# Side-chain replacements in a minibinder against a universal stress protein

Target, a universal stress protein from Noviherbaspirillum sp.: MNVLLLVDGSACSNKAVEYVASNPNLLQNSDGLHLLHVHFPAPRGLARSIVGEDAVNNHYEQESATALKPAEEILRKNGIHYVSTFTVGDIPEQVDAYVKKHGIGMIVMGSHGHGGFKSFVTGSVTTKVLTMASVPVLVVR

Starting design, an 82-residue minibinder: SETERVLAAFQKSEDFQRFFASLSPEERKSVREYLEEIKRKNVPMNEAGLEREMVELLLKAKTQKEKVLILKFFQHLIAFVS

In silico complex, binder last:
């Protein structure tokens, strides 16, 4: 099976990457480690036409590279092989599609911390992934 | 107003904070101006209202760099209200 690490460049996602890097037994029976960043949905219609397709794509590539970079550095520093990519769209849908396409047997992701007043993420990405996931999910706190 | 409340919550979000921190001083100034204009115009805090405002700003933009910044800002805000 393959293992999927979901990353967004945040401290929470970096904790999840560090955990995998420090616990190689998680990868002992894996065929590969995948890093995925899912960027917010693309603009449609007139806005996309005004900005231009190439500029929109370059923007997503640059932002996704920035989000992936800390995770890639952690894995590279620890000698861990991986493949990385990004997609653009609705996060639960993109994660589910990736899991099915690449034979992912487990998802690893960070927590956005405890709920409460200081959390501004309504319908946490973690919660949405947990709700729809068809494979085990390891949430690192 | 509802617009003010939503913008205040958006600005406190981790997503906006990371986005804003990644910007140059000039880009931060522009984003502050976008926030103030949305507030002043009482733009509806839904996808349709924000897309109309984004298009208005894009049509006034003089450079590709400015257009990309407007795109980045509005995609974060639209994601927040969606």
């Amino acid at each position: 099976m393959n293992v999927l690490l979901l990353v967004d460049g945040s401290a929470c996602s970096n904790k999840a990457v560090e955990y995998v890097a420090s616990n190689p037994n998680l990868l002992q029976n894996s065929d590969g480690l995948h890093l995925l960043h899912v960027h917010f949905p693309a603009p449609r219609g007139l806005a996309r036409s005004i900005v231009g397709e190439d500029a929109v794509n370059n923007h997503y590539e640059q932002e996704s590279a920035t989000a992936l970079k800390p995770a890639e550095e952690i894995l590279r520093k620890n000698g861990i092989h991986y493949v990385s990519t990004f997609t653009v769209g609705d996060i639960p849908e993109q994660v589910d599609a990736y899991v099915k396409k690449h034979g992912i047997g487990m998802i690893v992701m960070g927590s956005h911390g405890h709920g409460g007043f200081k959390s501004f993420v309504t319908g946490s990405v973690t919660t949405k992934v947990l709700t729809m996931a068809s494979v085990p999910v390891l949430v690192v706190r | 107003s509802e617009t003010e409340r939503v913008l205040a919550a958006f600005q406190k979000s981790e997503d906006f904070q990371r986005f804003f921190a990644s910007l140059s001083p000039e880009e931060r100034k522009s984003v502050r101006e976008y926030l103030e204009e949305i507030k002043r115009k009482n733009v509806p805090m839904n996808e349709a209202g924000l897309e109309r405002e984004m298009v208005e700003l894009l049509l006034k933009a003089k450079t590709q760099k400015e257009k990309v910044l407007i795109l980045k800002f509005f995609q974060h805000l639209i994601a927040f209200v969606s």

The site centred on a helical stretch of the target bearing Leu46, Ala47, Ile50, Val51, Val56 and His59, and on the preceding loop with Phe40, Ala42 and Pro43. The binder approached it mainly with helices 4 and 5. All structures and effects on binding described here were computed, not measured. Each round made one replacement in the working design, the best sequence up to that point, and was compared with it.

## The surface around target Ile50

Round 1 changed Lys67 to Val in binder helix 5, and predicted binding deteriorated sharply. The lysine had rested against target Ile50, whereas the variant could not be placed on the target with confidence. Lysine offers a long, flexible hydrocarbon stem, and the short, branched valine may have lacked that reach.

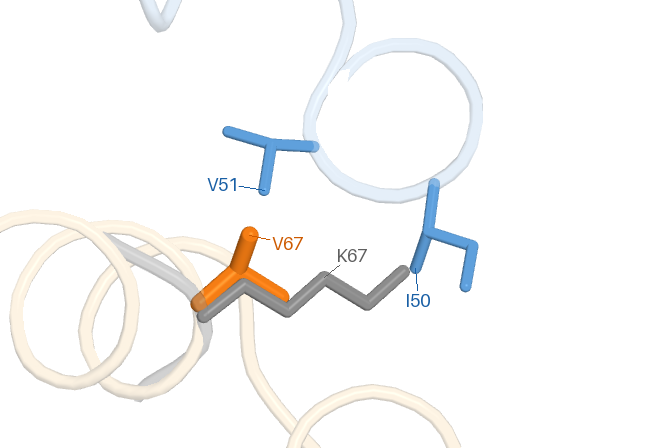
Lys67 to Val near target Ile50 and Val51, with the variant laid onto the earlier design's pose, the old side chain in gray, the new one in orange and target residues in blue. In every panel, a dashed line is a polar contact in that particular model; the text counts only contacts that most of the models share.

Introduced in round 2, Leu59 to Tyr in helix 4 was a setback for predicted binding. The leucine had also leaned on target Ile50, and no reliable pose emerged with tyrosine. A larger ring with a polar tip may have suited this aliphatic contact less well.

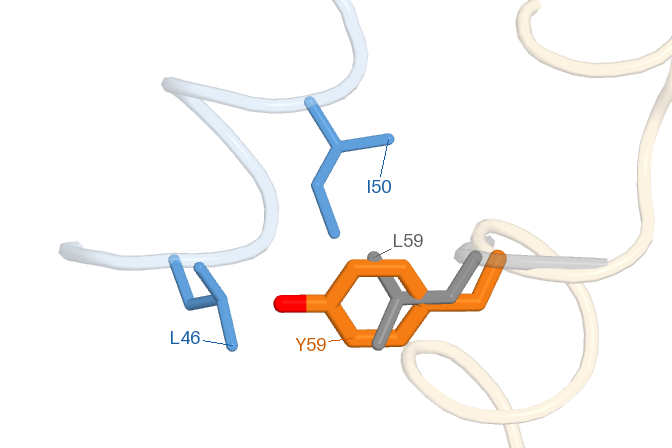
Leu59 to Tyr, with target Leu46 and Ile50.

In round 3 the binder was altered by Lys67 to His, and its modelled grip was greatly loosened. The contact with target Ile50 again gave way to an uncertain pose. Histidine, like valine, is shorter than lysine and usually uncharged, so length, flexibility or charge could have mattered.

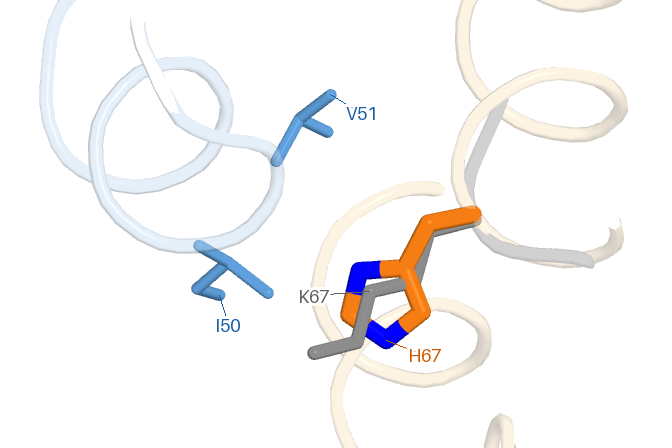
Lys67 to His near target Ile50 and Val51, with the variant laid onto the earlier design's pose.

The Val55 to Tyr variant of round 4 was expected to bind more weakly than the working design. This helix 4 valine had sat against target Leu46 and Ala47. The variant's placement was unreliable, so crowding by the ring was only a plausible explanation. The starting sequence remained the working design.

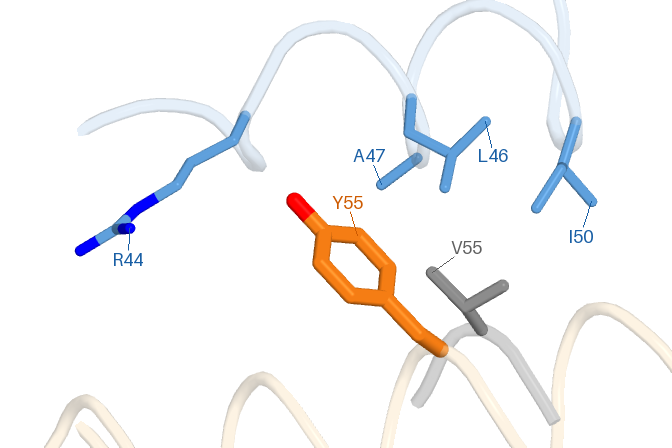
Val55 to Tyr, with target Arg44, Leu46, Ala47 and Ile50.

## The end of helix 5 and the edge of helix 2

With His76 to Arg in helix 5, the complex in round 5 was predicted to be tighter. The histidine had only grazed target Phe40 and Glu63, while the arginine formed a salt bridge with Glu63. Its longer reach and stable positive charge probably turned a marginal contact into a useful one. Arg76 entered the working design.

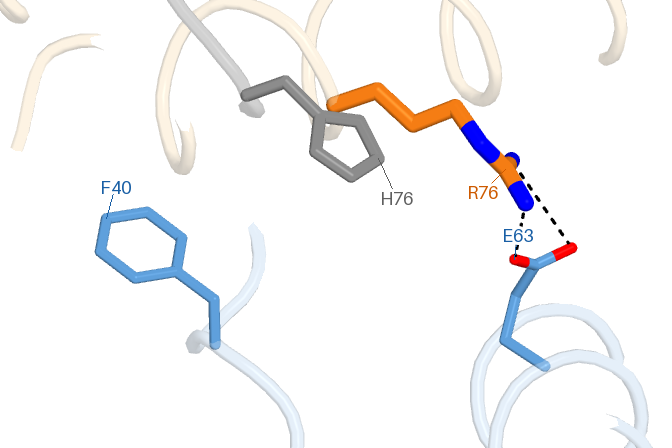
His76 to Arg, with target Phe40 and Glu63.

Round 6 tested Glu14 to Lys in helix 2, and computed binding declined. The glutamate had brushed target Ala11, and the lysine found no lasting partner. Elsewhere, binder Lys67 gained a hydrogen bond to the backbone of target Ile50, and binder Gln75 exchanged its contact with target Pro43 for one with His59. These changes did not clearly explain the loss.

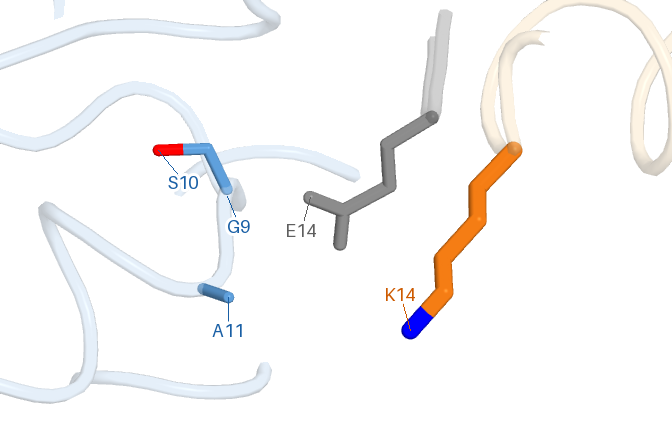
Glu14 to Lys, with target Gly9, Ser10 and Ala11.

Ser82 to Lys, made at the binder's C-terminus in round 7, was also unfavourable for predicted binding. The serine had lain against target Phe40, but the lysine made no persistent contact, and binder Gln75 lost touch with target Pro43. A long, charged side chain may have been too mobile and too well solvated to settle on the ring.

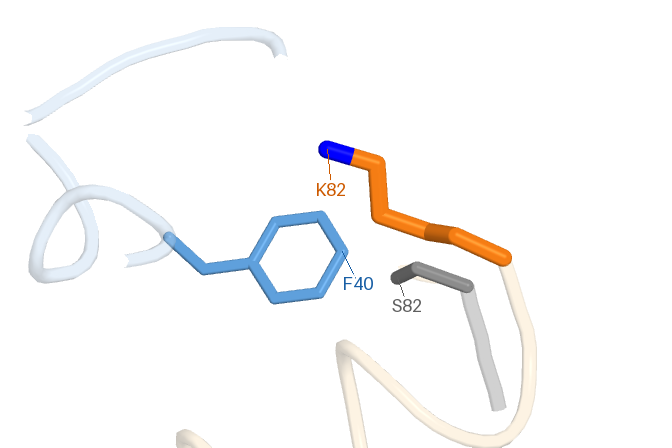
Ser82 to Lys, with target Phe40.

Round 8 altered helix 5 by Gln75 to Lys, which weakened the modelled grip considerably. The glutamine had met target Ala42 and hydrogen-bonded to Tyr60 in the starting design, and in the working design it lay against Pro43. With lysine, the pose could not be established. A long, positively charged side chain may have been hard to accommodate beside this largely nonpolar loop.

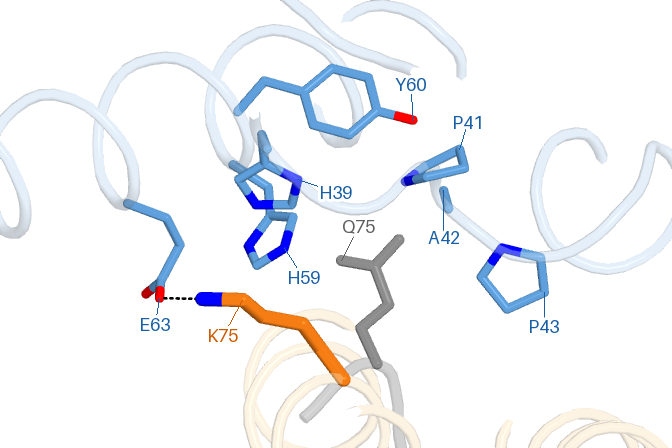
Gln75 to Lys, with target His39, Pro41, Ala42, Pro43, His59, Tyr60 and Glu63.

In round 9, the Glu14 to Arg variant was predicted to hold the target less tightly. Like lysine, arginine gave up the light contact with target Ala11 and made no stable substitute. The two results suggested that a positive charge was unsuitable here, although so faint a contact did not show why.

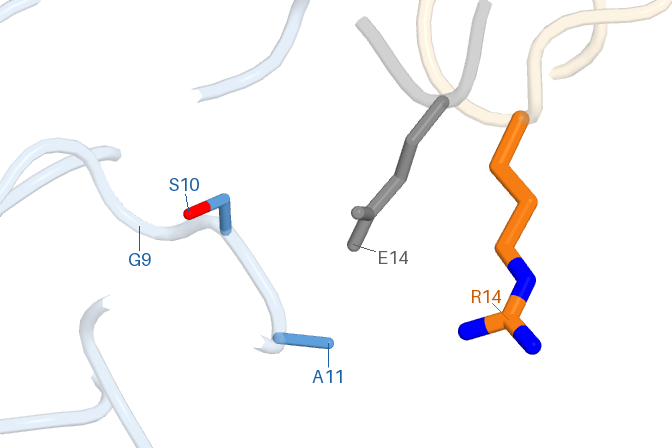
Glu14 to Arg, with target Gly9, Ser10 and Ala11.

The complex bearing Gln75 to Ser, in round 10, was computed to be tighter than that of the working design. The serine hydrogen-bonded to target His59 in place of the glutamine's contact with Pro43. Binder Glu51 also gained a hydrogen bond to the backbone of target Arg44, while binder Met54 and Ile78 met target Ala47 and Ala42, respectively. The smaller side chain may have let both helices seat more closely. Ser75 was carried forward with Arg76.

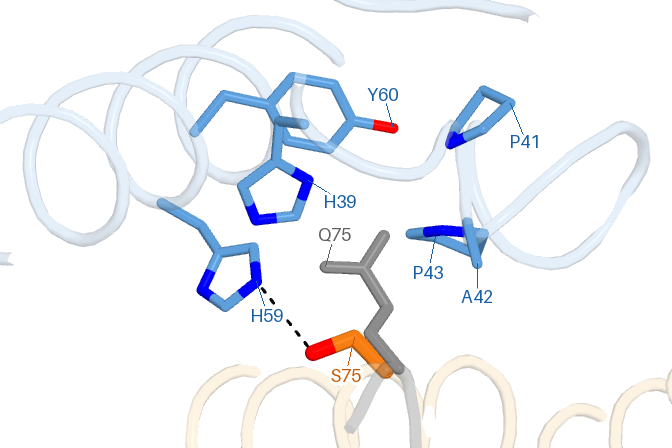
Gln75 to Ser, with target His39, Pro41, Ala42, Pro43, His59 and Tyr60.

## Helices 4 and 5 along target Arg44 to Glu63

Round 11 examined Glu51 to Asp in helix 4, and predicted binding stayed about the same. The shorter aspartate lost the hydrogen bond to the backbone of target Arg44 and only skimmed Arg44 and Ala47. That bond therefore appeared to contribute little. Glu51 was retained.

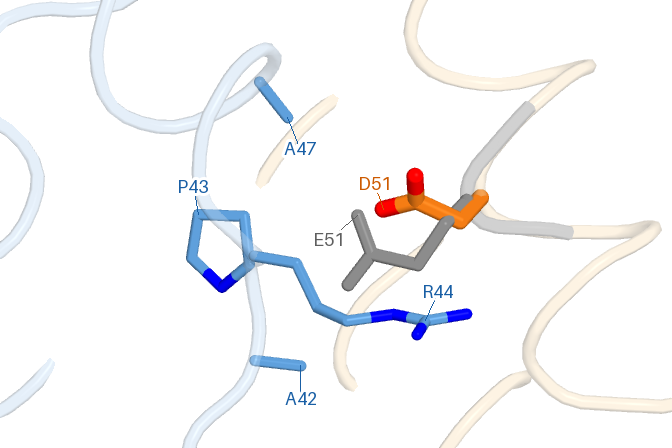
Glu51 to Asp, with target Ala42, Pro43, Arg44 and Ala47.

Introduced into helix 5 in round 12, Val68 to Phe was a major setback for computed binding. The valine had scarcely reached target Ala55, whereas the ring pressed against Val51, Ala55, Val56 and His59, and the binder shifted. Binder Glu14 now met target Phe117 and Gly123 and hydrogen-bonded to the backbone of Ser124. However, binder Ala9 left target Phe117, binder Val55 left target Ala47, and the hydrogen bond from binder Glu51 broke. The ring seemed to act as a wedge, making local contacts at the expense of the overall fit.

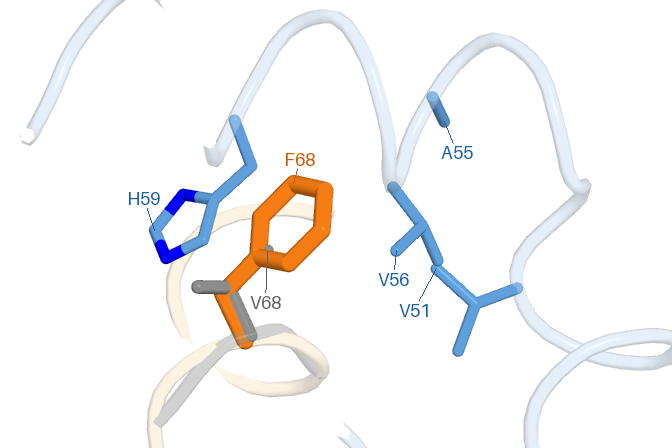
Val68 to Phe among target Val51, Ala55, Val56 and His59, with the old binder laid onto the new pose.

In round 13 the same helix was altered by Lys72 to Glu, and the predicted grip became much looser. The lysine had lightly touched target His59, while the glutamate placed a negative charge near target Glu63. The pose moved, bringing binder Gln64, Lys67 and Val68 against target Ala55, Val51 and His59, respectively. Binder Leu71 lost target His59, and the Ala9 contact and Glu51 hydrogen bond again disappeared. Repulsion between the carboxylates was a likely cause, consistent with the benefit of Arg76 near the same target residue.

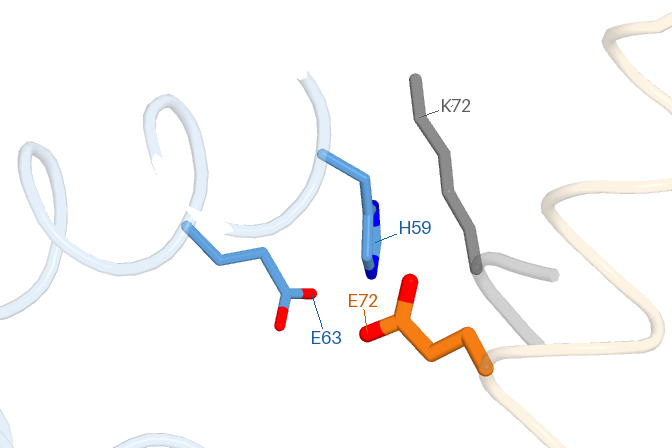
Lys72 to Glu, with target His59 and Glu63.

## Around target Phe40, Ile50 and His59

The Ser82 to Ala variant of round 14 was expected to bind about as tightly as the working design. Alanine preserved the contact with target Phe40, suggesting that the serine hydroxyl was dispensable. The replacement was not adopted.

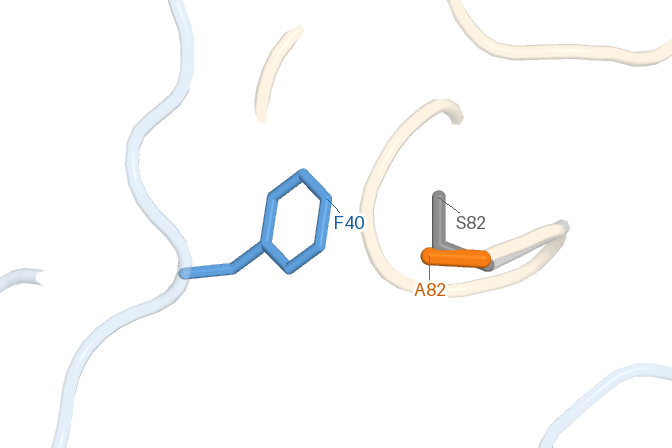
Ser82 to Ala, with target Phe40.

With Leu58 to Phe in helix 4, the complex in round 15 was predicted to be far looser. The leucine had nestled among target Ala47, Ile50 and Val51, and no dependable pose was found for the variant. Both side chains are hydrophobic, so the larger, rigid ring was probably the wrong shape for this surface.

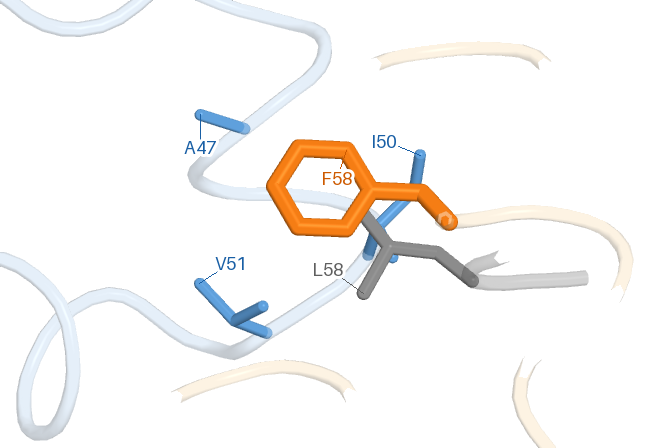
Leu58 to Phe, with target Ala47, Ile50 and Val51.

Round 16 changed Ser82 to Asn, and modelled binding was essentially unchanged. Asparagine also stayed against target Phe40. The position thus seemed to accept small, neutral residues whether polar or not, in contrast to lysine. Ser82 remained in place.

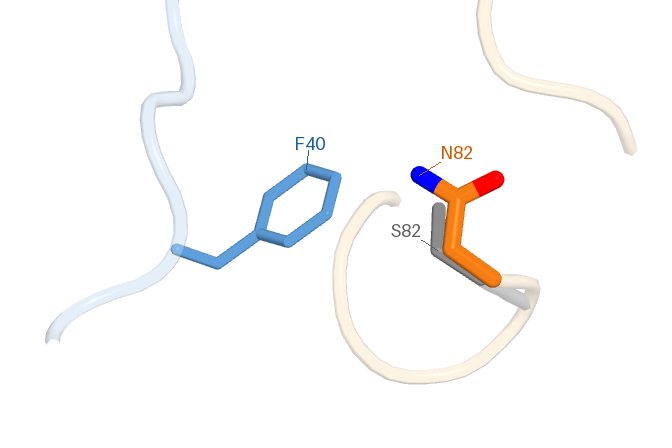
Ser82 to Asn, with target Phe40.

Ser75 to Ile, introduced in round 17, was an improvement for predicted binding. The hydrogen bond to target His59 gave way to nonpolar contact with both Ala42 and His59. Binder Glu14 gained contact with target His114, and binder Leu71 traded target Pro43 for Val51. Binder Ile78 left target Ala42, and the Glu51 hydrogen bond was lost. Serine and isoleucine are both uncharged and shorter than glutamine or lysine, and isoleucine probably filled the available space better. Ile75 joined Arg76 in the working design.

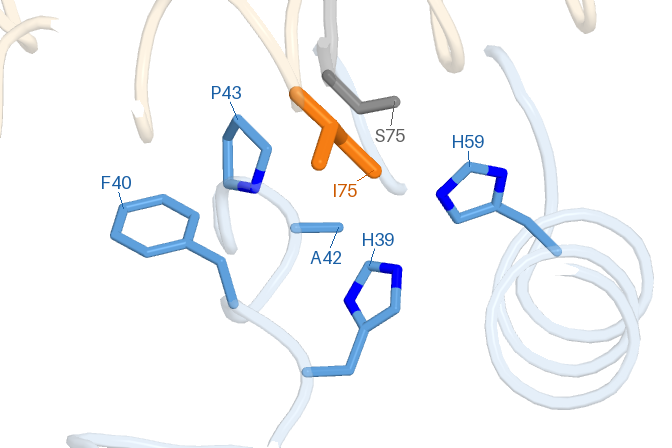
Ser75 to Ile, with target His39, Phe40, Ala42, Pro43 and His59.

In round 18 the binder was altered by Lys67 to Arg, and its computed grip stayed much as it was. The arginine only brushed target Ile50 and Val51, where lysine had rested on Ile50. Set beside valine and histidine, this suggested that a long, flexible, positive side chain mattered more than close packing. Lys67 was kept.

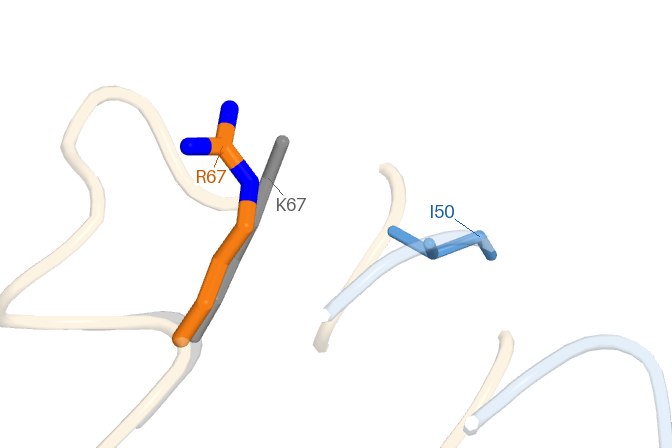
Lys67 to Arg, with target Ile50.

## The loop around target Phe117

The Phe80 to Trp variant of round 19 was predicted to bind about as well as the working design. The helix 5 phenylalanine had contacted target Phe117. Tryptophan extended this contact to Gly115 and Gly116 and added a backbone-to-backbone hydrogen bond with Phe117, while binder Glu14 lost target His114. The broader contact brought no evident net benefit, and Phe80 was retained.

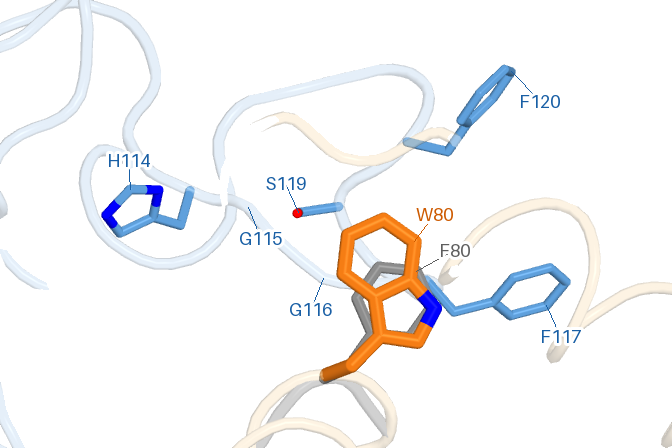
Phe80 to Trp, with target His114, Gly115, Gly116, Phe117, Ser119 and Phe120.

## The resulting interface

The best design overall came from round 17 and differed from the start by Gln75 to Ile and His76 to Arg. It was predicted to bind far better than the starting design, and its interface was modelled with confidence.

Final design: SETERVLAAFQKSEDFQRFFASLSPEERKSVREYLEEIKRKNVPMNEAGLEREMVELLLKAKTQKEKVLILKFFIRLIAFVS

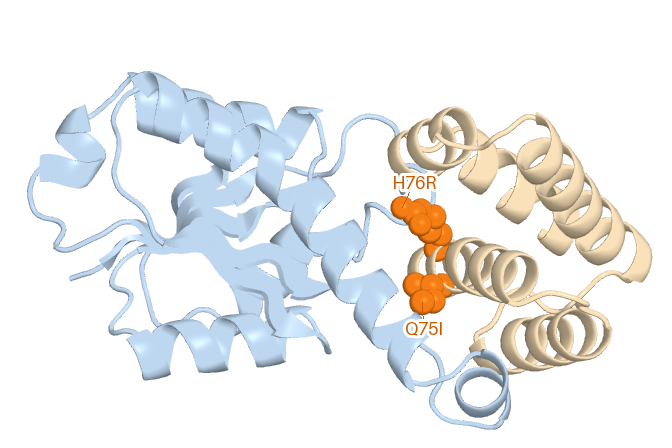
The whole final complex, with the target in pale blue, the binder in pale orange and the side chains that differ from the start as orange spheres.

The predictions favoured an aliphatic patch of binder Val55, Leu58 and Leu59 against target Leu46, Ala47, Ile50 and Val51, with a long, basic residue at binder position 67 alongside. Binder Leu71, which was not varied, continued this surface over target Val51, Val56 and His59. Binder position 75 did best with a compact, uncharged side chain, especially isoleucine, between target Ala42 and His59. Near target Glu63, the preferred binder residues were Arg76, which formed the salt bridge, and Lys72.

At the margins, the models favoured a small, neutral residue at binder position 82 against target Phe40, and glutamate over a basic residue at position 14. Binder position 80 accepted either phenylalanine or tryptophan against target Phe117, and position 51 either acidic residue. The changes to avoid, by these predictions, were aromatic rings at binder positions 55, 58, 59 and 68, shorter side chains at 67, a negative charge at 72, and a positive charge at 14, 75 or 82.